Antibody design against a RelE/ParE family toxin

The surface this antibody covers has three parts: one face of a helix, a long loop that follows it, and a set of strands with a short loop at their edge. Together they present hydrophobic side chains, charges of both signs and exposed backbone. The target is a type II toxin-antitoxin system RelE/ParE family toxin from a Verrucomicrobiota bacterium, and the binder is an antibody Fv. Every structure and binding effect described here is computed, and none is measured.

Target sequence: MRKPLVVNPEALERLASLSQASRQLCLDAIFGLVEAFGRPHVHSGLSIRKLRPSVFECRAGLDLRILFRDRPESLQVAFIGTHDEVQHELKRGKYG

Starting heavy and light chains: VH: EVQLQQSGPELVQPGASVKISCKTSGYSIDEYGMHWVKQSHGKSLEWIGGILPWFLTASYKQSFKDKATLTVDKSSSTAYMELNSLTSEDSAVYYCATDGLEYWGQGTLVTVSA VL: DILLTQSPAILSVSPGERVSFSCRASQSVRLQLHWFQQRINGSPRLLIEYASQRLSGIPSRFSGSGSGTDFTLTINSVESEDIADYYCQQGFYSPSTFGSGTKLEIK

Predicted structure:
């Protein structure tokens, strides 16, 4: 089942701040995510991982991670960051 | 440490079915998608399909849609692939692997004999 | 389906030599090209992901390069333990596909 994609303002700001190469990797991952997560097609380069009941991550290259939520109405890109940045983001408590 | 332990070798007759298991440990089976890959002797690797344990939904390469069935039993931390209507062309080693293809099972040899 | 053509089928080299493995995709897979090693009787082992990013624990003699359609895996000084088959794999388009493989032999 394919849900509409929503990119949170913080994640959108991070995309704008990335180098062109890193931004392209993130956009490729986000676009692939729409197809892979909502449909059980395999995209081995995304490495989708369930972190919490409705919170997931995928990879954008080796360095960057995309944190997203599976919400009833949408697939929500909540945060983009390095491994360490995602770990700090998850500790903030707003993800359950 | 993450481990994927597959069931042992199978010697089967044409027309039979086989069900291969892939038991996971060192992580929650619900954490990653699971994929299955075929390798015929002396040949390359071929993706069969994958299953998303959080939805219990599977997708298949078109050529395997009527051949393979993927399931997950979360209570036993085990993924399964059933192959039906076996022919000699199904003789191969079959692997399970986590999404991202970082962790692989040891492989299960299936030999279909006359 | 995306065809990955690996060449040559067999590389035969002496210990210490530099060797390169070629993988060509039938259309652009951007940077989503990955390299695997498979020793005899072993499972595939992921070496390089995203064309050039070596996984933790992989010896530094392995490196990858390329983007789009043309990719290269390089071993800068071959060791006897590197005798294996090497495969490229793409995950950008569904279904995921593997290359035909290159066998590395030591003279």
């Amino acid at each position: 089942m394919r849900k509409p994609l929503v990119v949170n303002p913080e994640a959108l700001e991070r995309l704008a701040s990335l180098s062109q190469a890193s931004r392209q990797l993130c956009l490729d991952a986000i676009f692939g995510l729409v197809e892979a997560f909502g449909r059980p097609h395999v995209h081995s380069g995304l490495s989708i991982r369930k972190l919490r009941p409705s919170v997931f991550e995928c990879r954008a290259g080796l360095d960057l991670r995309i944190l997203f939520r599976d919400r009833p109405e949408s697939l929500q890109v909540a945060f983009i960051g390095t491994h360490d940045e995602v770990q700090h983001e998850l500790k903030r408590g707003k993800y359950g | 440490e993450v481990q994927l332990q597959q069931s042992g070798p199978e010697l089967v007759q044409p027309g039979a079915s086989v069900k291969i298991s892939c038991k996971t440990s060192g992580y929650s089976i619900d954490e990653y998608g699971m994929h299955w890959v075929k390798q015929s002797h002396g040949k390359s690797l071929e993706w069969i399909g994958g299953i998303l344990p959080w939805f219990l939904t599977a997708s298949y390469k078109q050529s395997f849609k009527d051949k393979a069935t993927l399931t997950v039993d979360k209570s036993s931390s085990t993924a399964y692939m059933e192959l039906n209507s076996l022919t000699s062309e199904d003789s191969a080693v079959y692997y399970c692997a986590t999404d991202g293809l970082e962790y692989w099972g040891q492989g299960t040899l299936v030999t279909v004999s006359a | 389906d995306i065809l990955l053509t690996q060449s040559p089928a067999i590389l035969s080299v002496s210990p210490g030599e530099r060797v390169s493995f070629s993988c060509r995709a039938s259309q652009s897979v951007r940077l989503q090209l990955h390299w695997f090693q498979q020793r005899i009787n072993g499972s595939p082992r992921l070496l390089i992901e995203y064309a050039s990013q070596r996984l933790s624990g992989i010896p530094s003699r392995f490196s990858g390069s390329g983007s789009g359609t043309d990719f290269t895996l390089t071993i800068n000084s071959v060791e006897s333990e590197d005798i294996a088959d090497y495969y490229c794999q793409q995950g950008f388009y569904s279904p995921s596909t593997f290359g035909s493989g290159t066998k590395l032999e030591i003279k």

Numbering runs sequentially along each chain and follows no antibody scheme. Binder residues are marked heavy or light, and unmarked residues belong to the target. At the start, the heavy chain meets the strands around R49 and K50, the light chain meets the helix around L25 and D28, and both reach the long loop. Each variant is made from the best design so far, the parent, and is compared with it.

We begin with heavy F55K and light S96T, a pair predicted to spare affinity for the target. In CDR-H2, the phenylalanine rests against F37, whereas the lysine only grazes G38. In CDR-L3, threonine's extra methyl group accompanies closer contact with S44. A loss and a gain may cancel here, or neither may matter much. The parent stays.

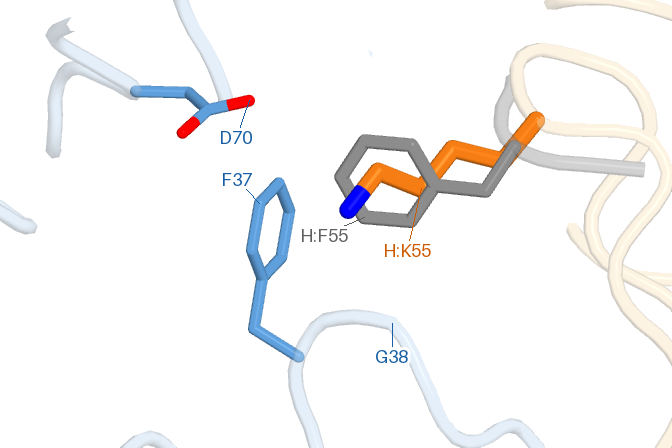
Heavy F55K near F37, G38 and D70, with the old side chain gray, the new one orange and target residues blue. In every panel, a dashed line is a polar contact in that particular model; the text counts only contacts that most of the models share.

Probably, heavy L52F with heavy F55I leaves the binder holding the target less tightly, as modelled. In the parent, these CDR-H2 residues lie against P40 and F37, respectively. Both replacements are hydrophobic too, so shape may be the difficulty, but the variant cannot be placed reliably enough to tell. Neither edit is kept.

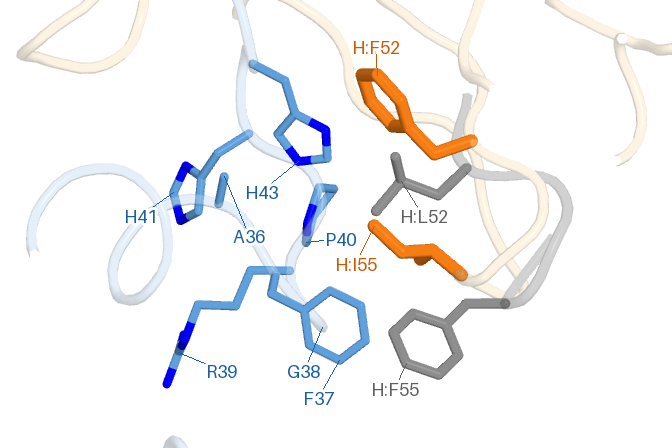
Heavy L52F and F55I beside target residues A36 to H41 and H43.

Here's the takeaway for light R30H: predicted binding deteriorates. The CDR-L1 arginine forms a salt bridge with D28 on the helix. Histidine is shorter and mostly neutral, so it is a poor stand-in. The new pose is uncertain, but this lone edit suggests that the charge pair is useful, and the arginine stays.

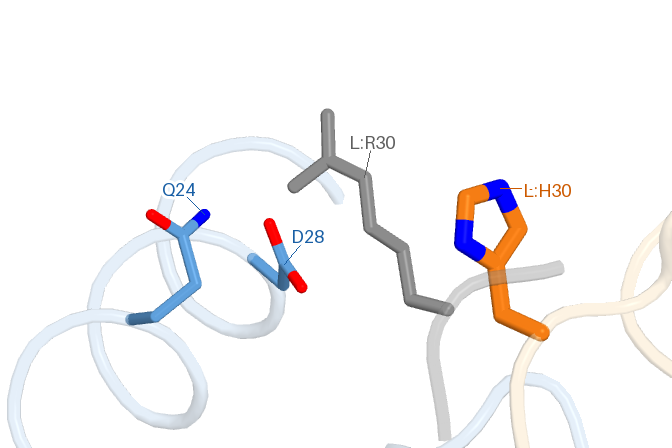
Light R30H near Q24 and D28.

The heavy A58L and light Q53Y edits are predicted to compromise affinity. The alanine just brushes P40, while the CDR-L2 glutamine lies against L62 and hydrogen-bonds to its backbone. Both edits add bulk, and tyrosine would struggle to reproduce that bond. With no dependable model of the complex, we cannot divide the blame, and both are dropped.

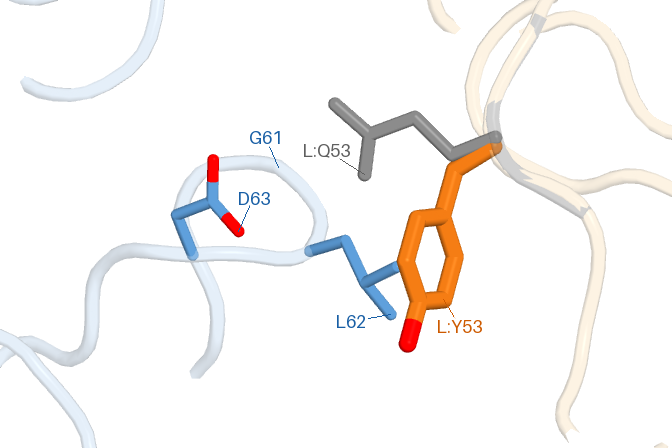
Light Q53Y, laid onto the parent's pose, near G61, L62 and D63.

Light Q32L probably leaves the binder gripping the target more tightly, according to the prediction. The CDR-L1 glutamine makes only glancing contact with D28 and G45. Leucine does the same and also brushes S44, too small a change to explain much. Perhaps a nonpolar side chain is cheaper to bury than an amide with no good partner. This variant becomes the parent.

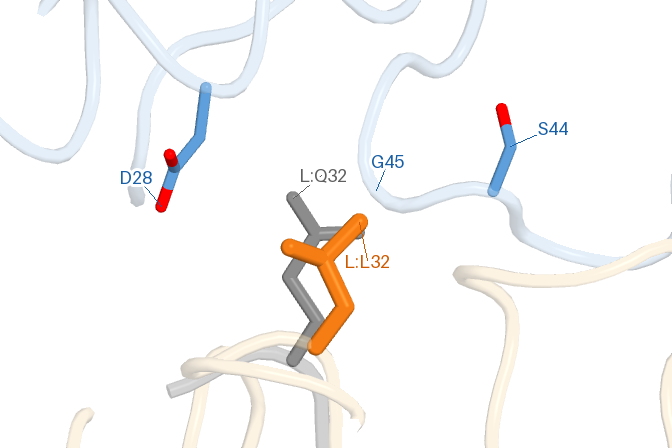
Light Q32L near D28, S44 and G45.

For heavy H35K with light Y50N, the takeaway is that predicted binding deteriorates sharply. The CDR-H1 histidine sits against P40, H41 and V42. The CDR-L2 tyrosine covers L25, G45 and G61 and hydrogen-bonds to the G45 backbone. No trustworthy pose emerges, but trading these rings for a charge and a small amide plausibly disrupts both areas. The parent is unchanged.

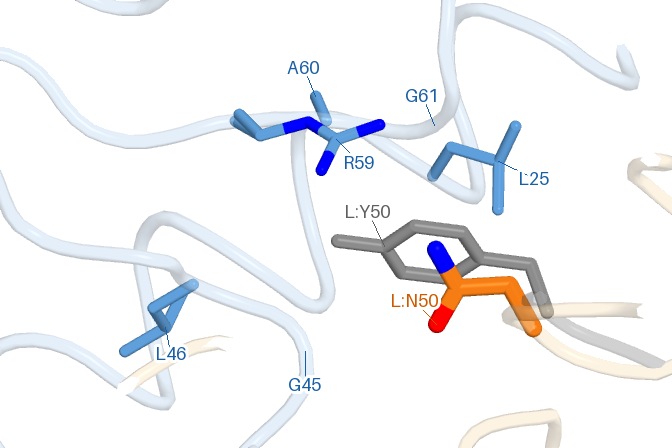
Light Y50N, laid onto the parent's pose, near L25, G45, L46 and R59 to G61.

Heavy I51K and light L31F together are expected to compromise affinity severely. The isoleucine hardly reaches P40, but this position usually faces into the antibody domain, where lysine would be costly. The CDR-L1 leucine nestles against L25, where a ring might crowd the helix. Both ideas are inferences, since the variant's placement is unresolved, and it is set aside.

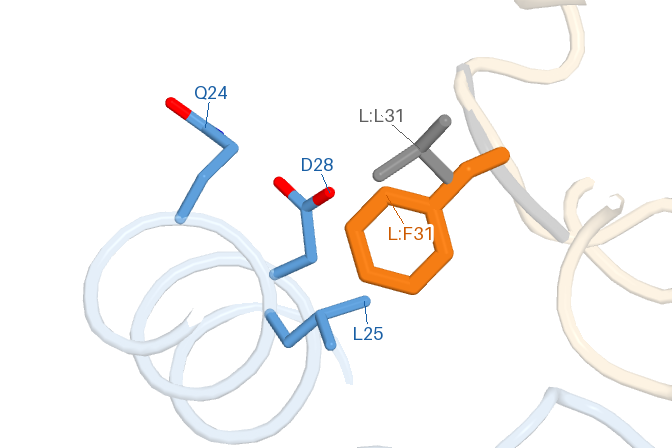
Light L31F, laid onto the parent's pose, near Q24, L25 and D28.

With heavy F55K and light L31Y, the binder is predicted to hold the target less tightly. The parent's contacts with F37 and L25 are at stake, and the model does not settle what replaces them. Heavy F55K has already appeared in a neutral variant, so suspicion leans toward the tyrosine, without proof. Neither edit is carried forward.

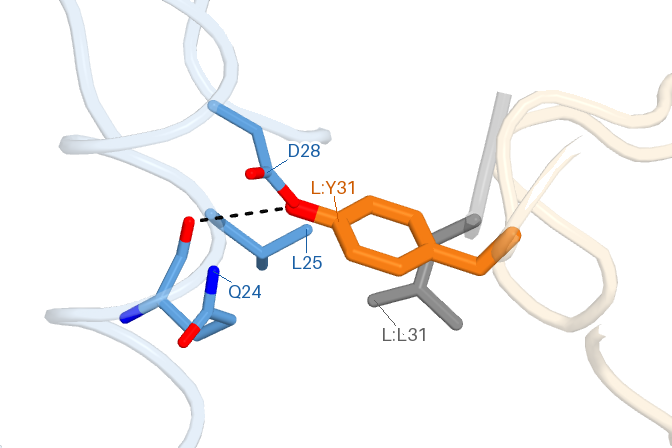
Light L31Y near Q24, L25 and D28.

Here's the takeaway for heavy F55K with heavy T57M: predicted binding improves. The lysine gives up F37 and only skims D70, without a salt bridge. Methionine lies against P40, which threonine scarcely reaches, and its flexible nonpolar chain suits a proline ring. Elsewhere, light L31 gains contact with Q24 and light G91 forms a backbone hydrogen bond with H43, while some contacts fade, including the bond from light Y50 to G45. The methionine is an appealing explanation, but it is never tested alone. Both edits enter the parent.

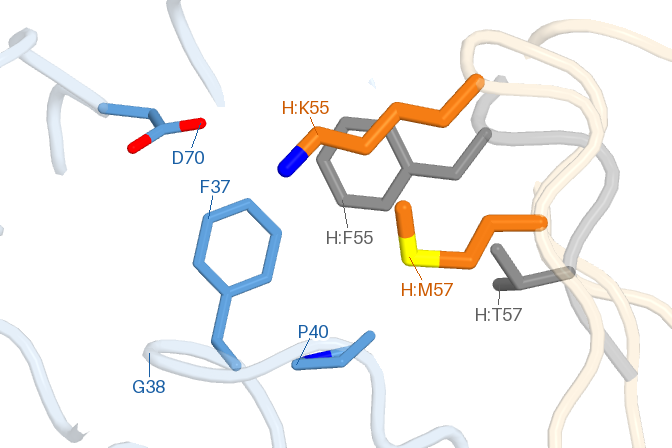
Heavy T57M and F55K near F37, G38, P40 and D70.

The combination of heavy H35M and light L31Y is predicted to compromise affinity greatly. In this parent, the histidine contacts V42 and S44 and hydrogen-bonds to the H43 backbone, a bond methionine is ill equipped to replace. The leucine fits against Q24, L25 and D28, and its backbone bonds to D28. Either substitution could spoil a close fit, though the new arrangement is too uncertain to read. Both are discarded.

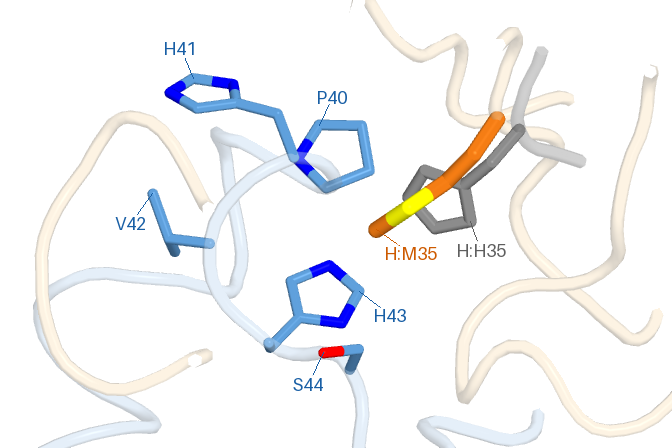
Heavy H35M beside target residues P40 to S44.

Heavy G50Q with heavy L52Y probably leaves the binder attached far less tightly, by the computation. Both CDR-H2 positions now face V42, the glycine loosely and the leucine snugly. Enlarging both may leave the target loop too little room, although there is no credible pose to confirm this. We keep the parent.

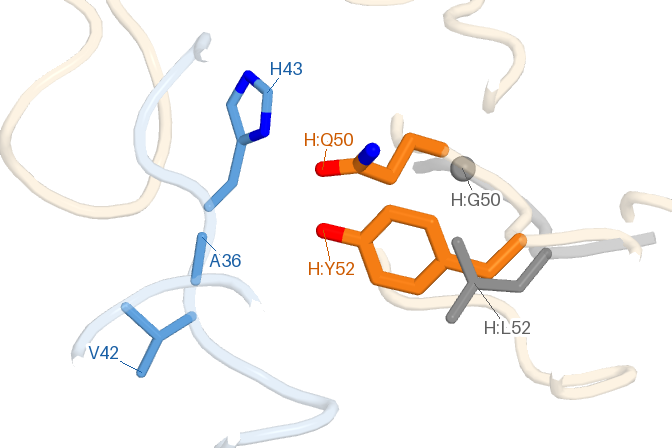
Heavy G50Q and L52Y near A36, V42 and H43.

The takeaway for heavy D99Q with light E49D is that predicted binding deteriorates. The CDR-H3 aspartate hydrogen-bonds to the I48 backbone, whereas glutamine merely grazes H43 and I48. At framework position light 49, the shorter acid preserves the salt bridge to R59. The lost hydrogen bond is the more visible cost, though the edits are not separated, and neither is kept.

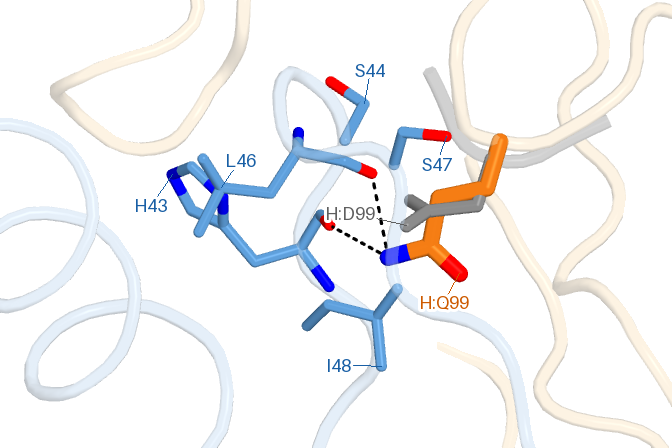
Heavy D99Q near H43, S44, L46, S47 and I48.

The heavy G50R and light L31H edits are predicted to compromise affinity. Arginine adds a hydrogen bond to the V42 backbone. Histidine adds one to D28 and keeps L25, but loses the leucine's close fit against Q24 and D28. Contacts along the long loop also rearrange: some form, while heavy H35 leaves V42, heavy M57 leaves P40 and light G91 loses its bond to H43. New hydrogen bonds need not repay a disturbed fit, and the parent stays.

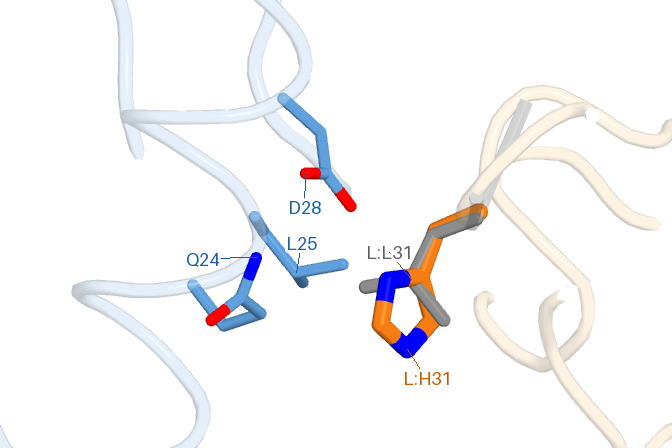
Light L31H near Q24, L25 and D28.

Probably, heavy M34I with light Y50F leaves the binder holding the target more tightly, as modelled. Heavy position 34, in CDR-H1, has no lasting target contact with either residue. Phenylalanine keeps the tyrosine's contacts with L25, A29, R59 and A60, but gives up G61 and a hydrogen bond to the R59 backbone. The contacts show no obvious gain, though a plain ring may suit this largely nonpolar patch. Both edits are carried forward.

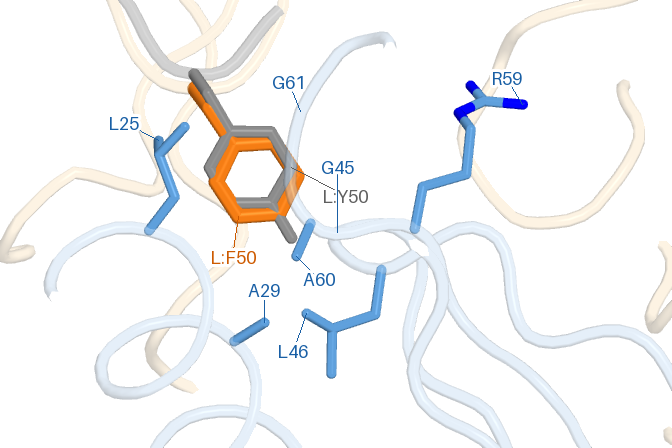
Light Y50F near L25, A29, G45, L46 and R59 to G61.

Here's the takeaway for light F50Y: predicted binding deteriorates. This reversal retains heavy I34, so it isolates the hydroxyl group. The ring touches the same residues and regains its bond to the R59 backbone, while light H34 loses its bond to the G45 backbone. The hydroxyl may cost more to bury and accommodate than its bond returns. Phenylalanine stays, and it likely accounts for at least part of the preceding gain.

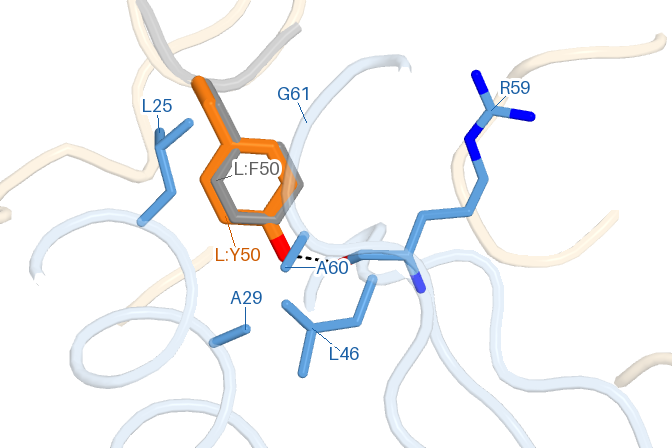
Light F50Y near L25, A29, L46 and R59 to G61.

Heavy D30S and light R54T are together predicted to compromise affinity severely. The CDR-H1 aspartate forms a salt bridge with K50, while serine makes no steady contact. Light position 54, in CDR-L2, only brushes L62 before and after. Despite some new packing elsewhere, the heavy E102 salt bridge to R59 and the light H34 bond to G45 also disappear. Losing the K50 pairing is a likely contributor, though it is not isolated. The variant is dropped.

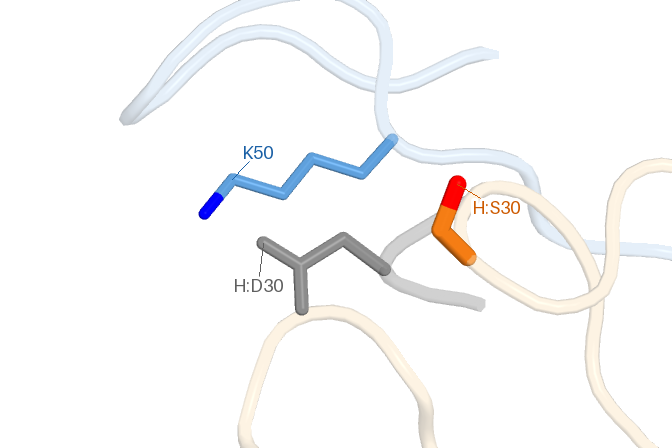
Heavy D30S near K50.

Heavy G33A is expected to leave the binder holding the target about as tightly. The CDR-H1 glycine has no persistent contact, and alanine just reaches V42, while light F50 picks up G61. There seems to be room for a methyl group but little reward for it, so the glycine remains.

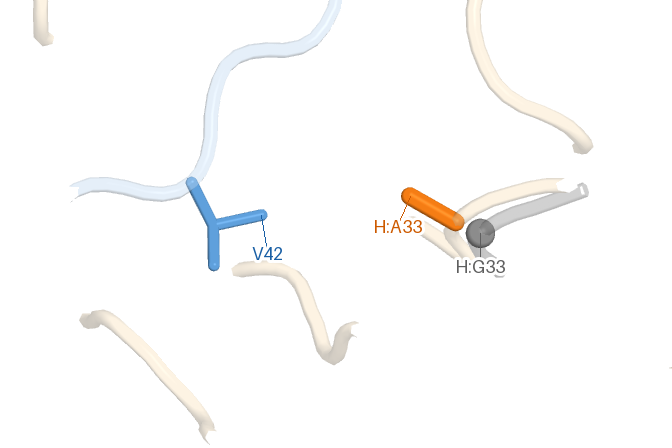
Heavy G33A near V42.

For heavy I29F with heavy E102R, the takeaway is that predicted binding improves. Heavy position 29 stays clear of the target, so any effect there is presumably indirect. In CDR-H3, a glutamate paired with R59 becomes an arginine lying against it, like charge beside like charge. Light E49 also loses its salt bridge to R59, but heavy D99 forms one and hydrogen-bonds to S47, and heavy W47 gains contact with S44. This reorganization may outweigh the repulsion, but it does not show that arginine itself is favorable. Both edits are kept.

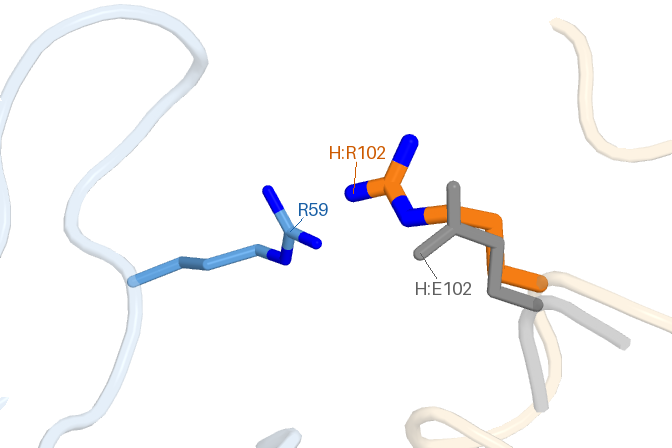
Heavy E102R near R59.

This variant is the best overall. It carries heavy I29F, M34I, F55K, T57M and E102R, with light Q32L and Y50F. It is predicted to bind far better than the starting design, and its modelled interface is moderately confident.

Final heavy and light chains: VH: EVQLQQSGPELVQPGASVKISCKTSGYSFDEYGIHWVKQSHGKSLEWIGGILPWKLMASYKQSFKDKATLTVDKSSSTAYMELNSLTSEDSAVYYCATDGLRYWGQGTLVTVSA VL: DILLTQSPAILSVSPGERVSFSCRASQSVRLLLHWFQQRINGSPRLLIEFASQRLSGIPSRFSGSGSGTDFTLTINSVESEDIADYYCQQGFYSPSTFGSGTKLEIK

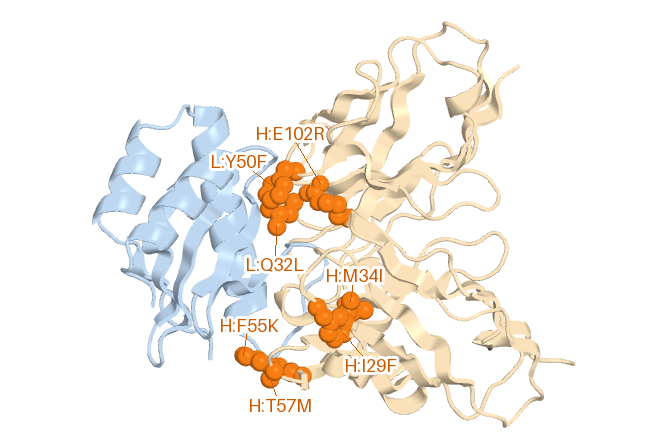
The whole final complex, with the target pale blue, the binder pale orange and side chains that differ from the start as orange spheres.

What does this target want from a binder? On the helix side, the predictions favor arginine at light 30 to pair with D28, leucine at light 32 beside D28 and L46, and phenylalanine over tyrosine at light 50, against L25, A29 and R59 to G61. These preferences rest on single edits and are the best supported. Leucine also appears to suit light 31, since every variant with a ring there fares worse, although always with a second edit.

On the strands, the predictions favor retaining acids: heavy D30 for K50, heavy D99 for S47 and R59, and the untested heavy E31 for R49. Along the long loop, they favor keeping histidine at heavy 35, leucine at heavy 52 and glycine at heavy 50, with the caution that these positions are only changed in paired edits. Heavy 55 can do without its aromatic ring. The things to avoid are large additions facing V42, rings at light 31, removing the charges that meet D28 and K50, and adding a polar group just because it can make a hydrogen bond.